User: The target is the bacterial low molecular weight protein-tyrosine-phosphatase YfkJ.

Target sequence: MTAPKSVLFVCLGNICRSPTGEGVLQNLVEQRGLEDQIQIDSAGTIGYHEGNPADRRMRNHASQRGYDLLSRSRKITADDLERFDLVIAMDRQNLADIMSIDSSAENVRLLSHFLDDNWPEDVPDPYYGGADGFETVLDMIEAACPAILDRLLGREFESPAETNQ

Starting minibinder sequence: KLREFLFKFAYQWKERKGTFDPKAAYKALAEDFPDYAYQDMGDQLDDEEIAEQDKWVKENPEEAIAIFEEIAKEL

Computed backbone of the complex, before any changes:
Amino acid sequence: MTAPKSVLFVCLGNICRSPTGEGVLQNLVEQRGLEDQIQIDSAGTIGYHEGNPADRRMRNHASQRGYDLLSRSRKITADDLERFDLVIAMDRQNLADIMSIDSSAENVRLLSHFLDDNWPEDVPDPYYGGADGFETVLDMIEAACPAILDRLLGREFESPAETNQ
Amino acid sequence: KLREFLFKFAYQWKERKGTFDPKAAYKALAEDFPDYAYQDMGDQLDDEEIAEQDKWVKENPEEAIAIFEEIAKEL
């Protein structure tokens, strides 16, 4: 019997990028009937927005693609690093902040780990940008989620670039 | 209390970007003021109050930028 696998998406505020990670992957999990096998959450490296829903603009952009972002902002804890099988940082600063909580954590990866080299290394923070920023977040997360799901299911995989050899 | 909101906006800008640029901050604020206000003020303001502040921000660029420049000295 295999216990459910779990993933935590982490950005700065837990109102734009990490809620989108949660919502997009949840949608994919549901499309494949895997709800009982995969648990998904999101958190922020700061608690400024604690208790708030996802950014209204981010929710609107996601909703246009069929994703409902239902998360409420919360700050990541050291317990999260112990409980989740995979922790995904949206950018290198998020990664550094997570590693400052527990420098020995081995379950933390950049989102771009699950993307080929044609994508930026960091998922950009869209908070102060225009509509293109929210679409970029969605594009990167949609591209990464199949590989993330494969990792959670125990299918150690090739990067998308390697798969297209 | 628009200035308190503008200070919060600038403080978050510095935390997210590492430095605070008053003119760039004004441009971003003016483009999406209601969305920033909903995020930072929660249920403290109704839609009419937000619309009034939105109008003021858009109609008073030089004054809003000057407030941001004063705030920059405090960050």

Model: Every structure and every effect on binding described here is a computed prediction, not a measurement.

User: What do the binder changes E15->I and Y38->A do in the first step?

Model: They are expected to help, and the result becomes the parent sequence. In helix 1, E15 only grazes target I46, and its replacement grazes target L12. In helix 3, alanine gives up the contact that Y38 makes with target R56. These contacts do not explain the gain.

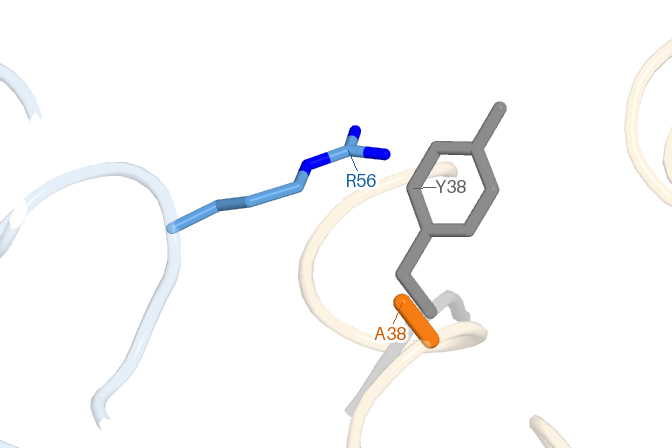
Y38->A beside target R56, with the old side chain in gray, the new one in orange and the target in blue. Each close-up shows one of several predicted models, with close polar atoms joined by dashes; some don't hold up in repeat predictions, and the text doesn't count them.

User: What about W13->N with R16->V?

Model: That pair is expected to hurt badly, so the parent sequence stays. Both sit in helix 1. W13 lies against target Y128 and makes a backbone hydrogen bond to it, while R16 touches target L12, Y127 and Y128 and forms a salt bridge with target D125. The variant cannot be placed reliably, plausibly because short, neutral side chains supply neither the surface nor the charge.

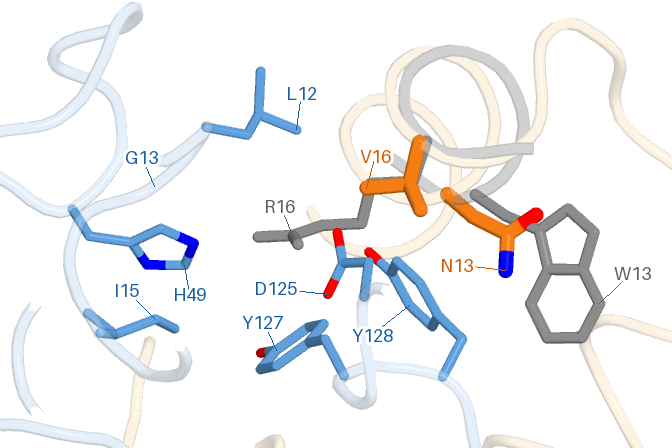
R16->V and W13->N, with target residues including L12, D125, Y127 and Y128.

User: How do K8->W, D35->Y and Q39->H fare?

Model: They are expected to hurt greatly and are dropped. Binder K8 only brushes target Y48, but in helix 3, D35 pairs with target R56 and Q39 hydrogen bonds to target H49 and N52. No dependable binding arrangement emerges, perhaps because rings fit poorly among those polar partners.

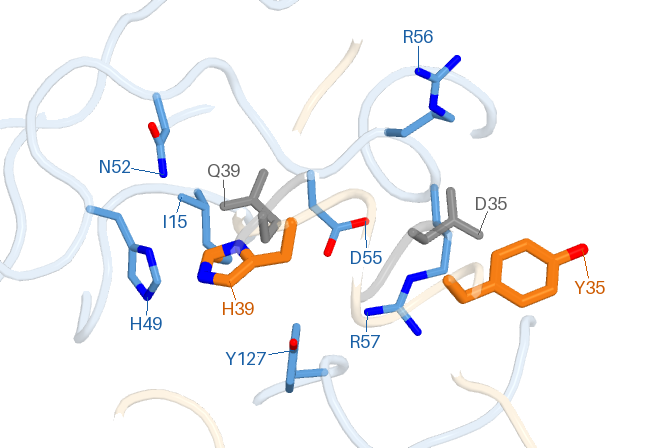
Q39->H and D35->Y near target H49, N52, R56 and R57.

User: And Q12->E with P34->V?

Model: This step is expected to help, and both changes enter the parent sequence. In helix 1, E12 keeps the glutamine's contact with target Y48 and its hydrogen bond to target H49, and also rests against target H49 and Y127. Binder position 34, in helix 3, skims target R56 either way. Elsewhere, binder D43 gains a salt bridge with target R72, while binder R16 and Q39 lose hydrogen bonds to target H49. The closer fit at 12 may contribute, but neither change is tested alone.

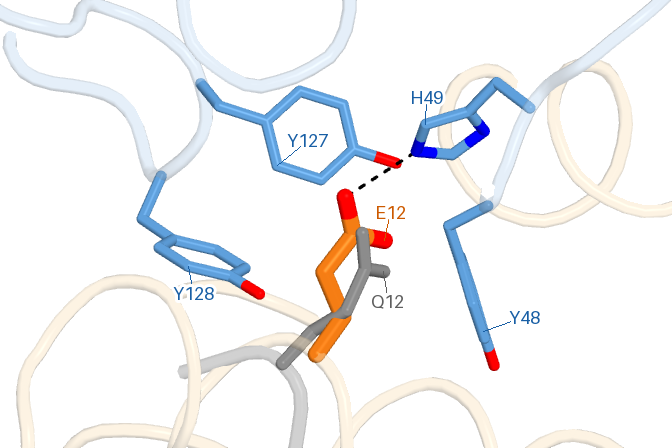
Q12->E among target Y48, H49, Y127 and Y128.

User: What happens with D35->Y and D43->L?

Model: They are expected to hurt severely, and neither is kept. Y35 lies along target D55, R56 and R57 and hydrogen bonds to that aspartate, but the salt bridge to target R56 is gone. In a binder loop, L43 loses the bridge to target R72. Removing acidic partners for both arginines is a likely cost.

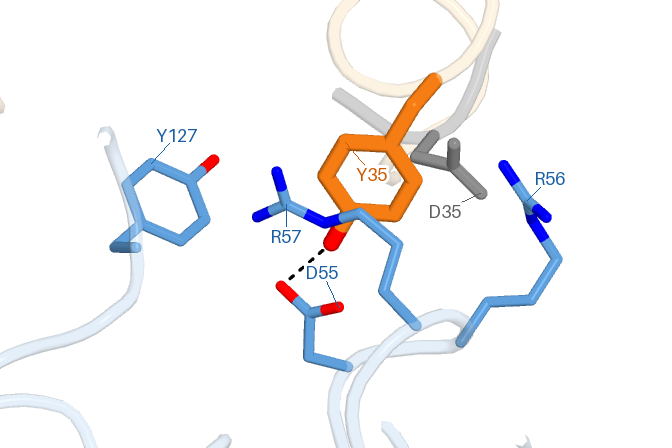
D35->Y beside target D55, R56, R57 and Y127.

User: What of Y11->E, E12->H and D46->T?

Model: Together they are expected to help, and all three join the parent sequence. In helix 1, position 11 loses its contact with target Y48, while H12 stays against target Y48 and Y127 without the hydrogen bond to target H49. Binder Q39 now bonds to that histidine, and binder A28 meets target Y128. Loop position 46 has no lasting target contact before or after. With contacts both gained and lost, the source of the benefit is unclear.

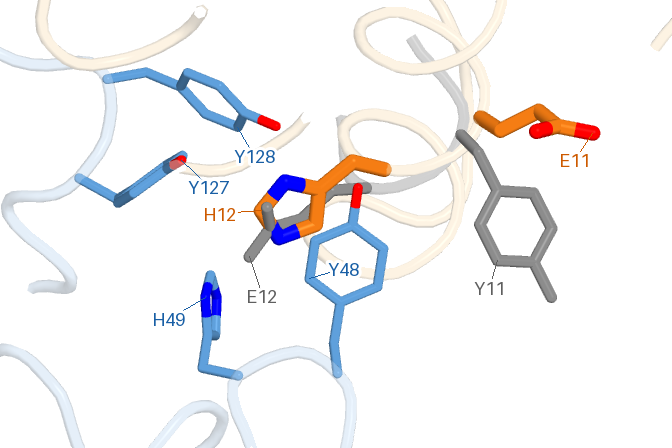
E12->H and Y11->E with target Y48, H49, Y127 and Y128.

User: How about F9->N and A28->G?

Model: These are expected to hurt a great deal and are set aside. F9 in helix 1 and A28 in helix 2 both touch target Y128, and the variant has no trustworthy placement. A polar amide and a glycine probably strip nonpolar surface from around that ring, and glycine may also loosen the helix.

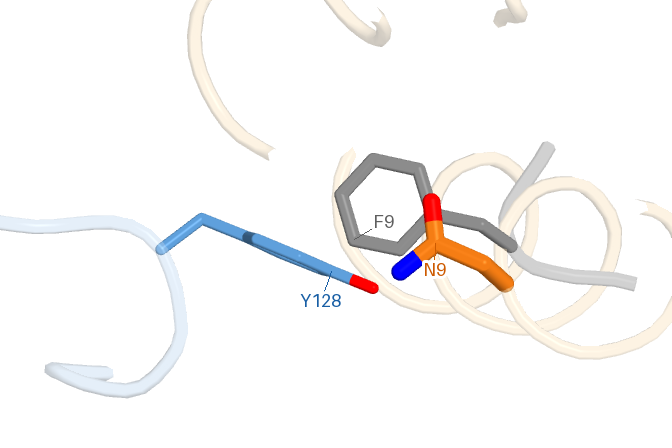
F9->N next to target Y128.

User: What do Y36->V and D40->L do?

Model: Expect them to hurt heavily, leaving the parent sequence as it is. In helix 3, Y36 spans target R57, Y127 and Y128, hydrogen bonding to the arginine and to the backbone of Y127. Valine retains only a contact with target Y127. Binder L40 touches target Y48 but cannot make the aspartate's hydrogen bond. Nonpolar contact alone seems a poor substitute here.

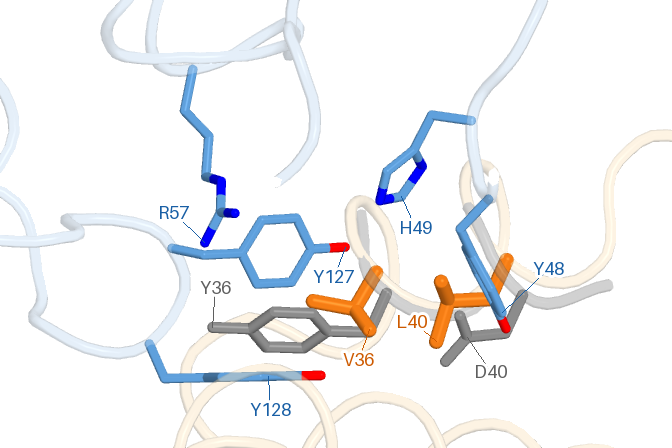
Y36->V and D40->L near target Y48, R57, Y127 and Y128.

User: And H12->N, R16->Y and Y36->Q together?

Model: The combination is expected to hurt badly and is discarded. In the parent sequence all three residues touch target Y127, with R16 also holding target D125 and Y36 holding target R57. The variant's position is too uncertain to read new contacts or divide the blame.

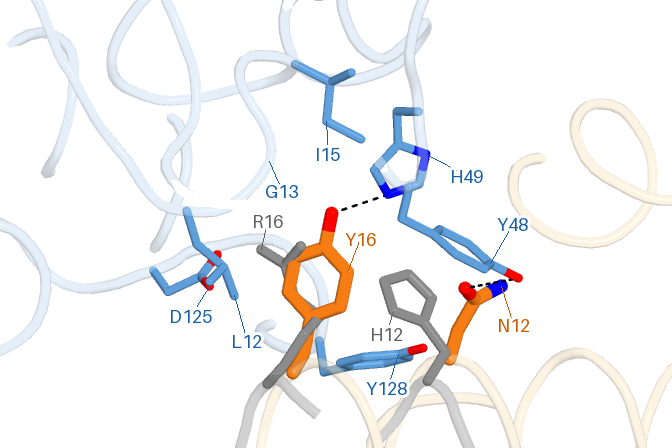
R16->Y and H12->N, with target residues including Y48, H49, D125 and Y128.

User: What about R16->V with D40->W?

Model: This step is expected to hurt sharply, so it is not carried forward. V16 still touches target L12 and Y128 but loses target Y127 and the salt bridge to target D125. W40 trades the hydrogen bond with target Y48 for one with target Y127. That new contact apparently cannot make up for what is lost.

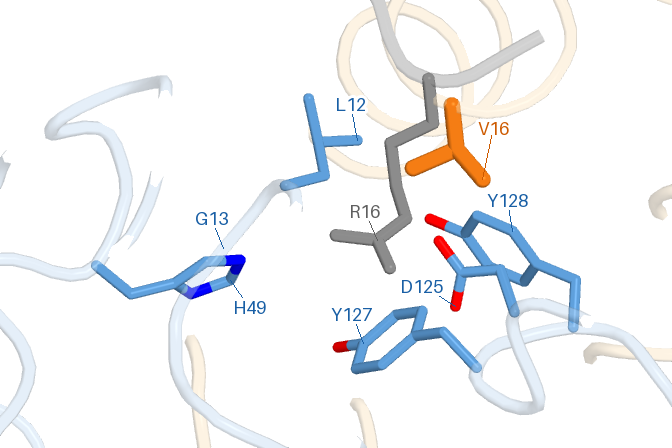
R16->V among target L12, D125, Y127 and Y128.

User: How do R16->W, A28->M and Y36->S turn out?

Model: They are expected to hurt greatly, and the parent sequence stands. W16 touches a broad patch, adding target G13, I46 and H49, but offers target D125 a hydrogen bond in place of a salt bridge. M28 stays against target Y128, S36 hardly reaches target R57, and the binder shifts on the target. Wider contact at one position need not mean a better interface.

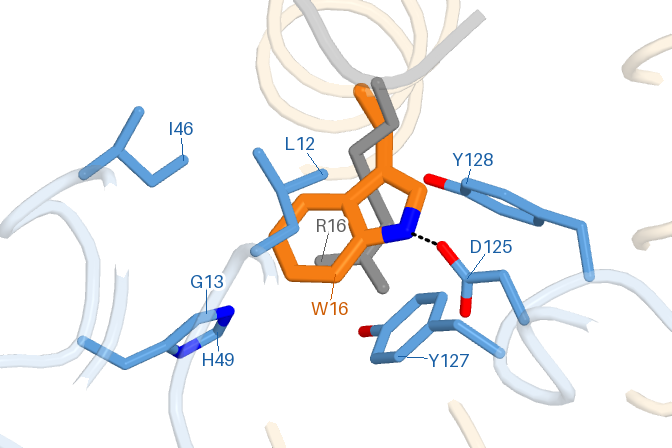
R16->W with target residues including L12, G13, I46, H49 and D125.

User: What follows from W13->Y and R16->Y?

Model: The pair is expected to hurt severely and is left out. Y13 preserves the tryptophan's contacts with target Y128. Y16 keeps much the same neighbours as the arginine but cannot form a salt bridge with target D125. This suggests that charge matters at 16, although the smaller ring at 13 may share the cost.

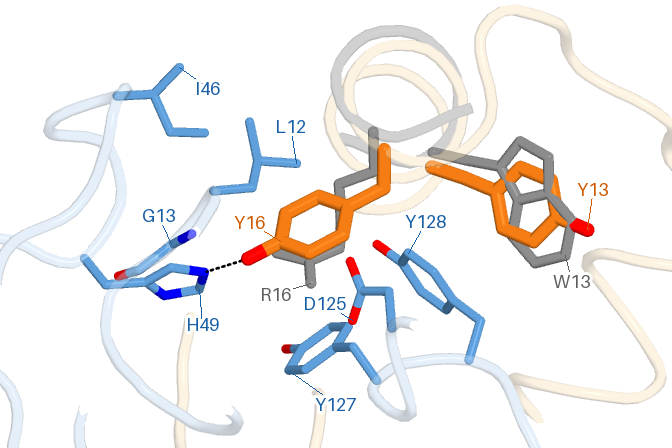
R16->Y and W13->Y near target L12, D125, Y127 and Y128.

User: And F9->N with D35->E?

Model: These are expected to hurt by a wide margin, so neither stays. N9 scarcely reaches target Y128, which the phenylalanine rests against. E35 keeps its negative charge, still close to target D55, yet swaps the salt bridge with target R56 for a hydrogen bond to that residue's backbone. Side chain length may matter here as well as charge.

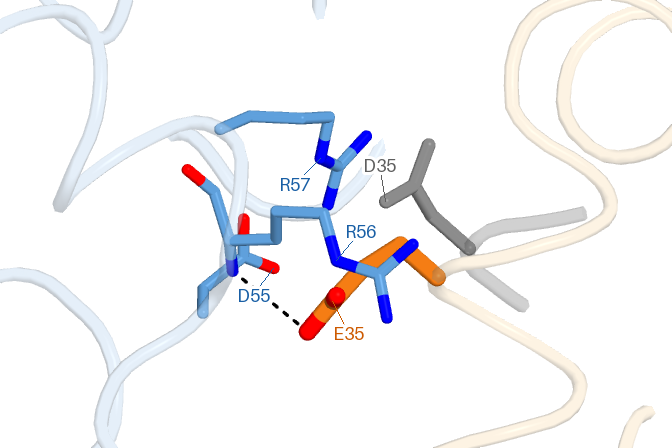
D35->E beside target D55, R56 and R57.

User: What is the effect of W13->F and A28->L?

Model: They are expected to hurt a great deal and are dropped. Both new residues maintain the contacts with target Y128, but binder Y36 loses its hold on target R57 and its bond to the backbone of target Y127. Resizing the side chains around target Y128 may disturb the neighbouring contacts.

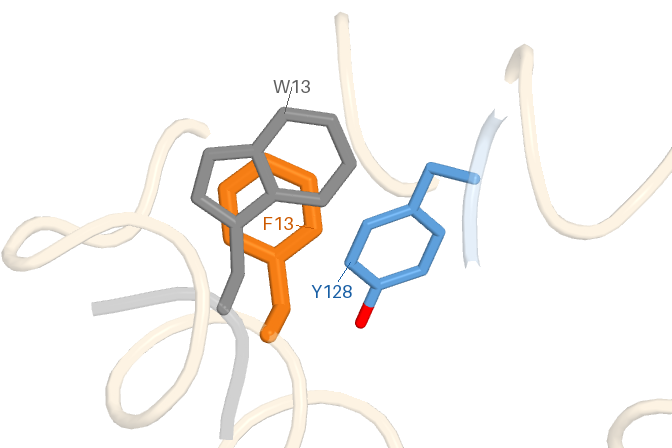
W13->F next to target Y128.

User: How about K8->M and D32->Q?

Model: That step is expected to hurt badly, and the parent sequence is retained. Binder position 8 only brushes target Y48 with either residue. In a binder loop, D32 forms a salt bridge with target R57, whereas Q32 makes hydrogen bonds to it and to the backbone of target G129. Binder Q39 also loses target H49 and Y127. The missing charge pair is a plausible cause.

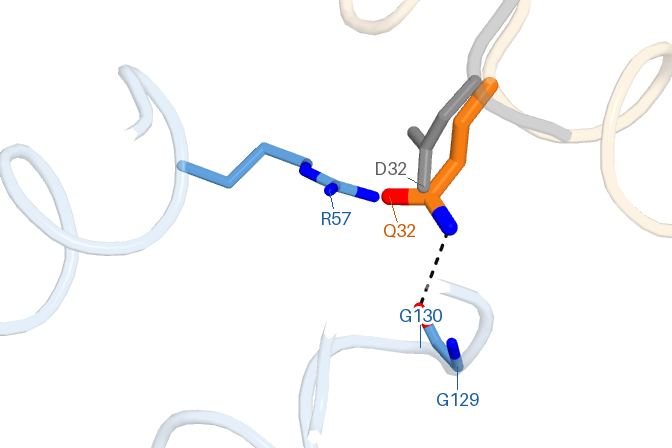
D32->Q with target R57, G129 and G130.

User: What do W13->S and Y36->I do?

Model: Expect these to hurt heavily, and neither is adopted. They remove two aromatic rings that lie against target Y128, along with the tyrosine's ability to hydrogen bond through its hydroxyl. No reliable complex is predicted, which fits the idea that these large side chains help seat the binder.

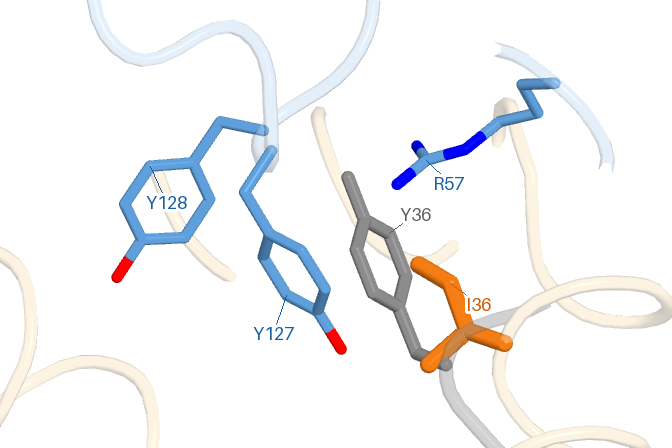
Y36->I near target R57, Y127 and Y128.

User: And H12->D, A28->V and F68->W?

Model: They are expected to hurt, though less than the previous step, and are not kept. D12 still touches target Y48 and adds hydrogen bonds to target H49 and Y128, but loses target Y127. V28 remains against target Y128, and position 68 in helix 5 has no persistent target contact either way. The contacts single out no cause.

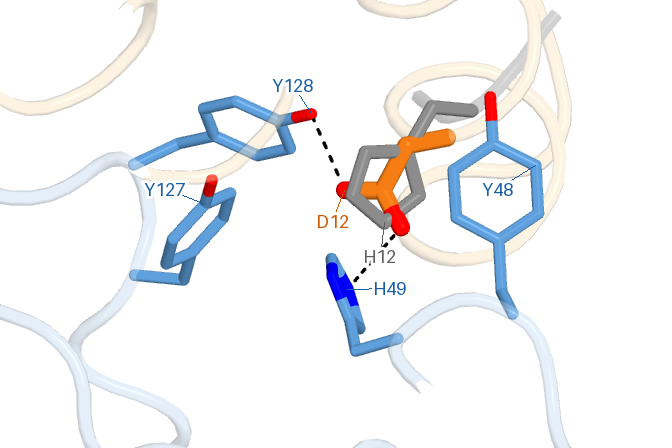
H12->D among target Y48, H49, Y127 and Y128.

User: What about H12->E, A25->G and D40->E?

Model: This set is expected to hurt, so the parent sequence holds. E12 regains its hydrogen bond to target H49, while E40 bonds to target Y127 instead of target Y48. Position 25 in helix 2 stays off the target, but nearby binder A28 loses target Y128, possibly because glycine weakens the helix. Since E12 also appears in a favourable step, it cannot simply be called unsuitable.

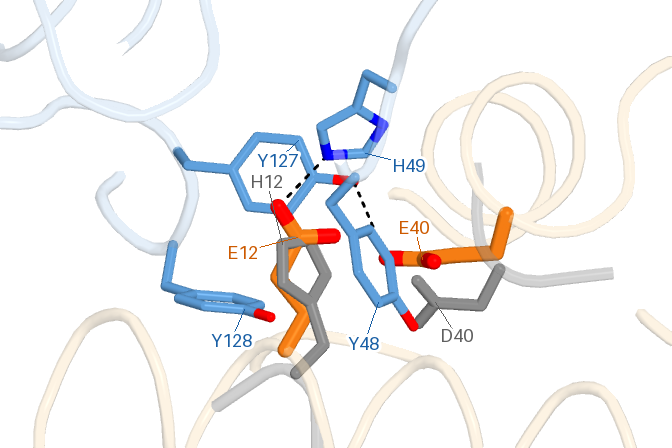
H12->E and D40->E with target Y48, H49, Y127 and Y128.

User: How do K17->I, D35->W and D40->F fare?

Model: They are expected to hurt severely and are discarded. In the parent sequence, K17 in helix 1 leans on target Y128, D35 pairs with target R56 and D40 bonds to target Y48. The variant has no dependable placement, perhaps because bulky hydrophobic groups cannot replace those polar links.

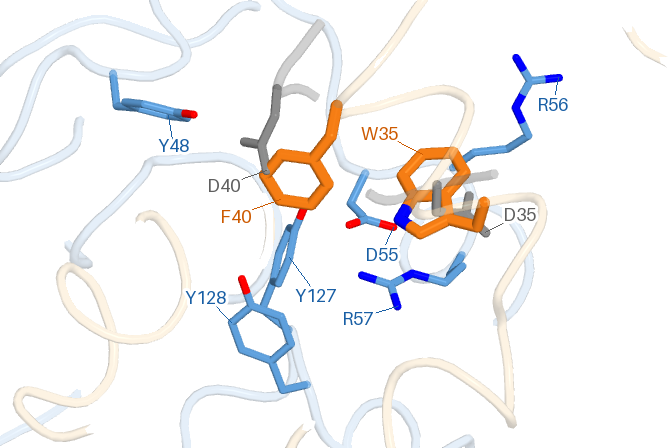
D35->W and D40->F near target Y48, D55, R56 and R57.

User: Which design comes out best overall?

Model: It is the parent sequence from the sixth step, which differs from the start by Y11->E, Q12->H, E15->I, P34->V, Y38->A and D46->T. Together these changes are expected to help greatly, and the interface is predicted with confidence.

Final sequence: KLREFLFKFAEHWKIRKGTFDPKAAYKALAEDFVDYAAQDMGDQLTDEEIAEQDKWVKENPEEAIAIFEEIAKEL

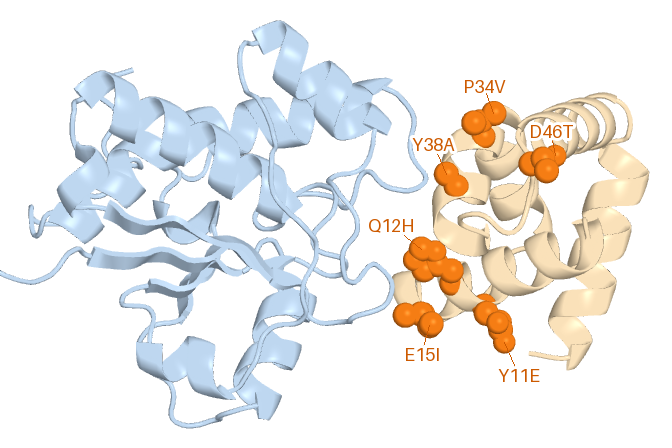
The whole final complex, with the target in pale blue, the binder in pale orange and side chains that differ from the start as orange spheres.

User: What does this target want from a binder?

Model: Every step combines changes, so the role of each position is an inference. The predictions favor surrounding target Y128 with the binder's aromatic F9, W13 and Y36, the long side chains of R16 and K17, and a small A28. They also favor matched charges: binder R16 against target D125, binder D32 against target R57 and binder D35 against target R56.

Polar groups complete the modelled interface. Binder Y36 links target R57 to the backbone of target Y127, binder Q39 bonds to target H49, and binder D40 bonds to target Y48. Binder position 12 seems more tolerant, with histidine against target Y48 and Y127 in the best design.

The predictions argue against neutralizing the binder's salt bridges, shrinking its aromatics at 9, 13 and 36, or putting hydrophobic bulk at 35 and 40. Even conservative changes such as W13->F and D35->E appear only in variants expected to bind much worse, so shape and reach are worth preserving along with chemistry.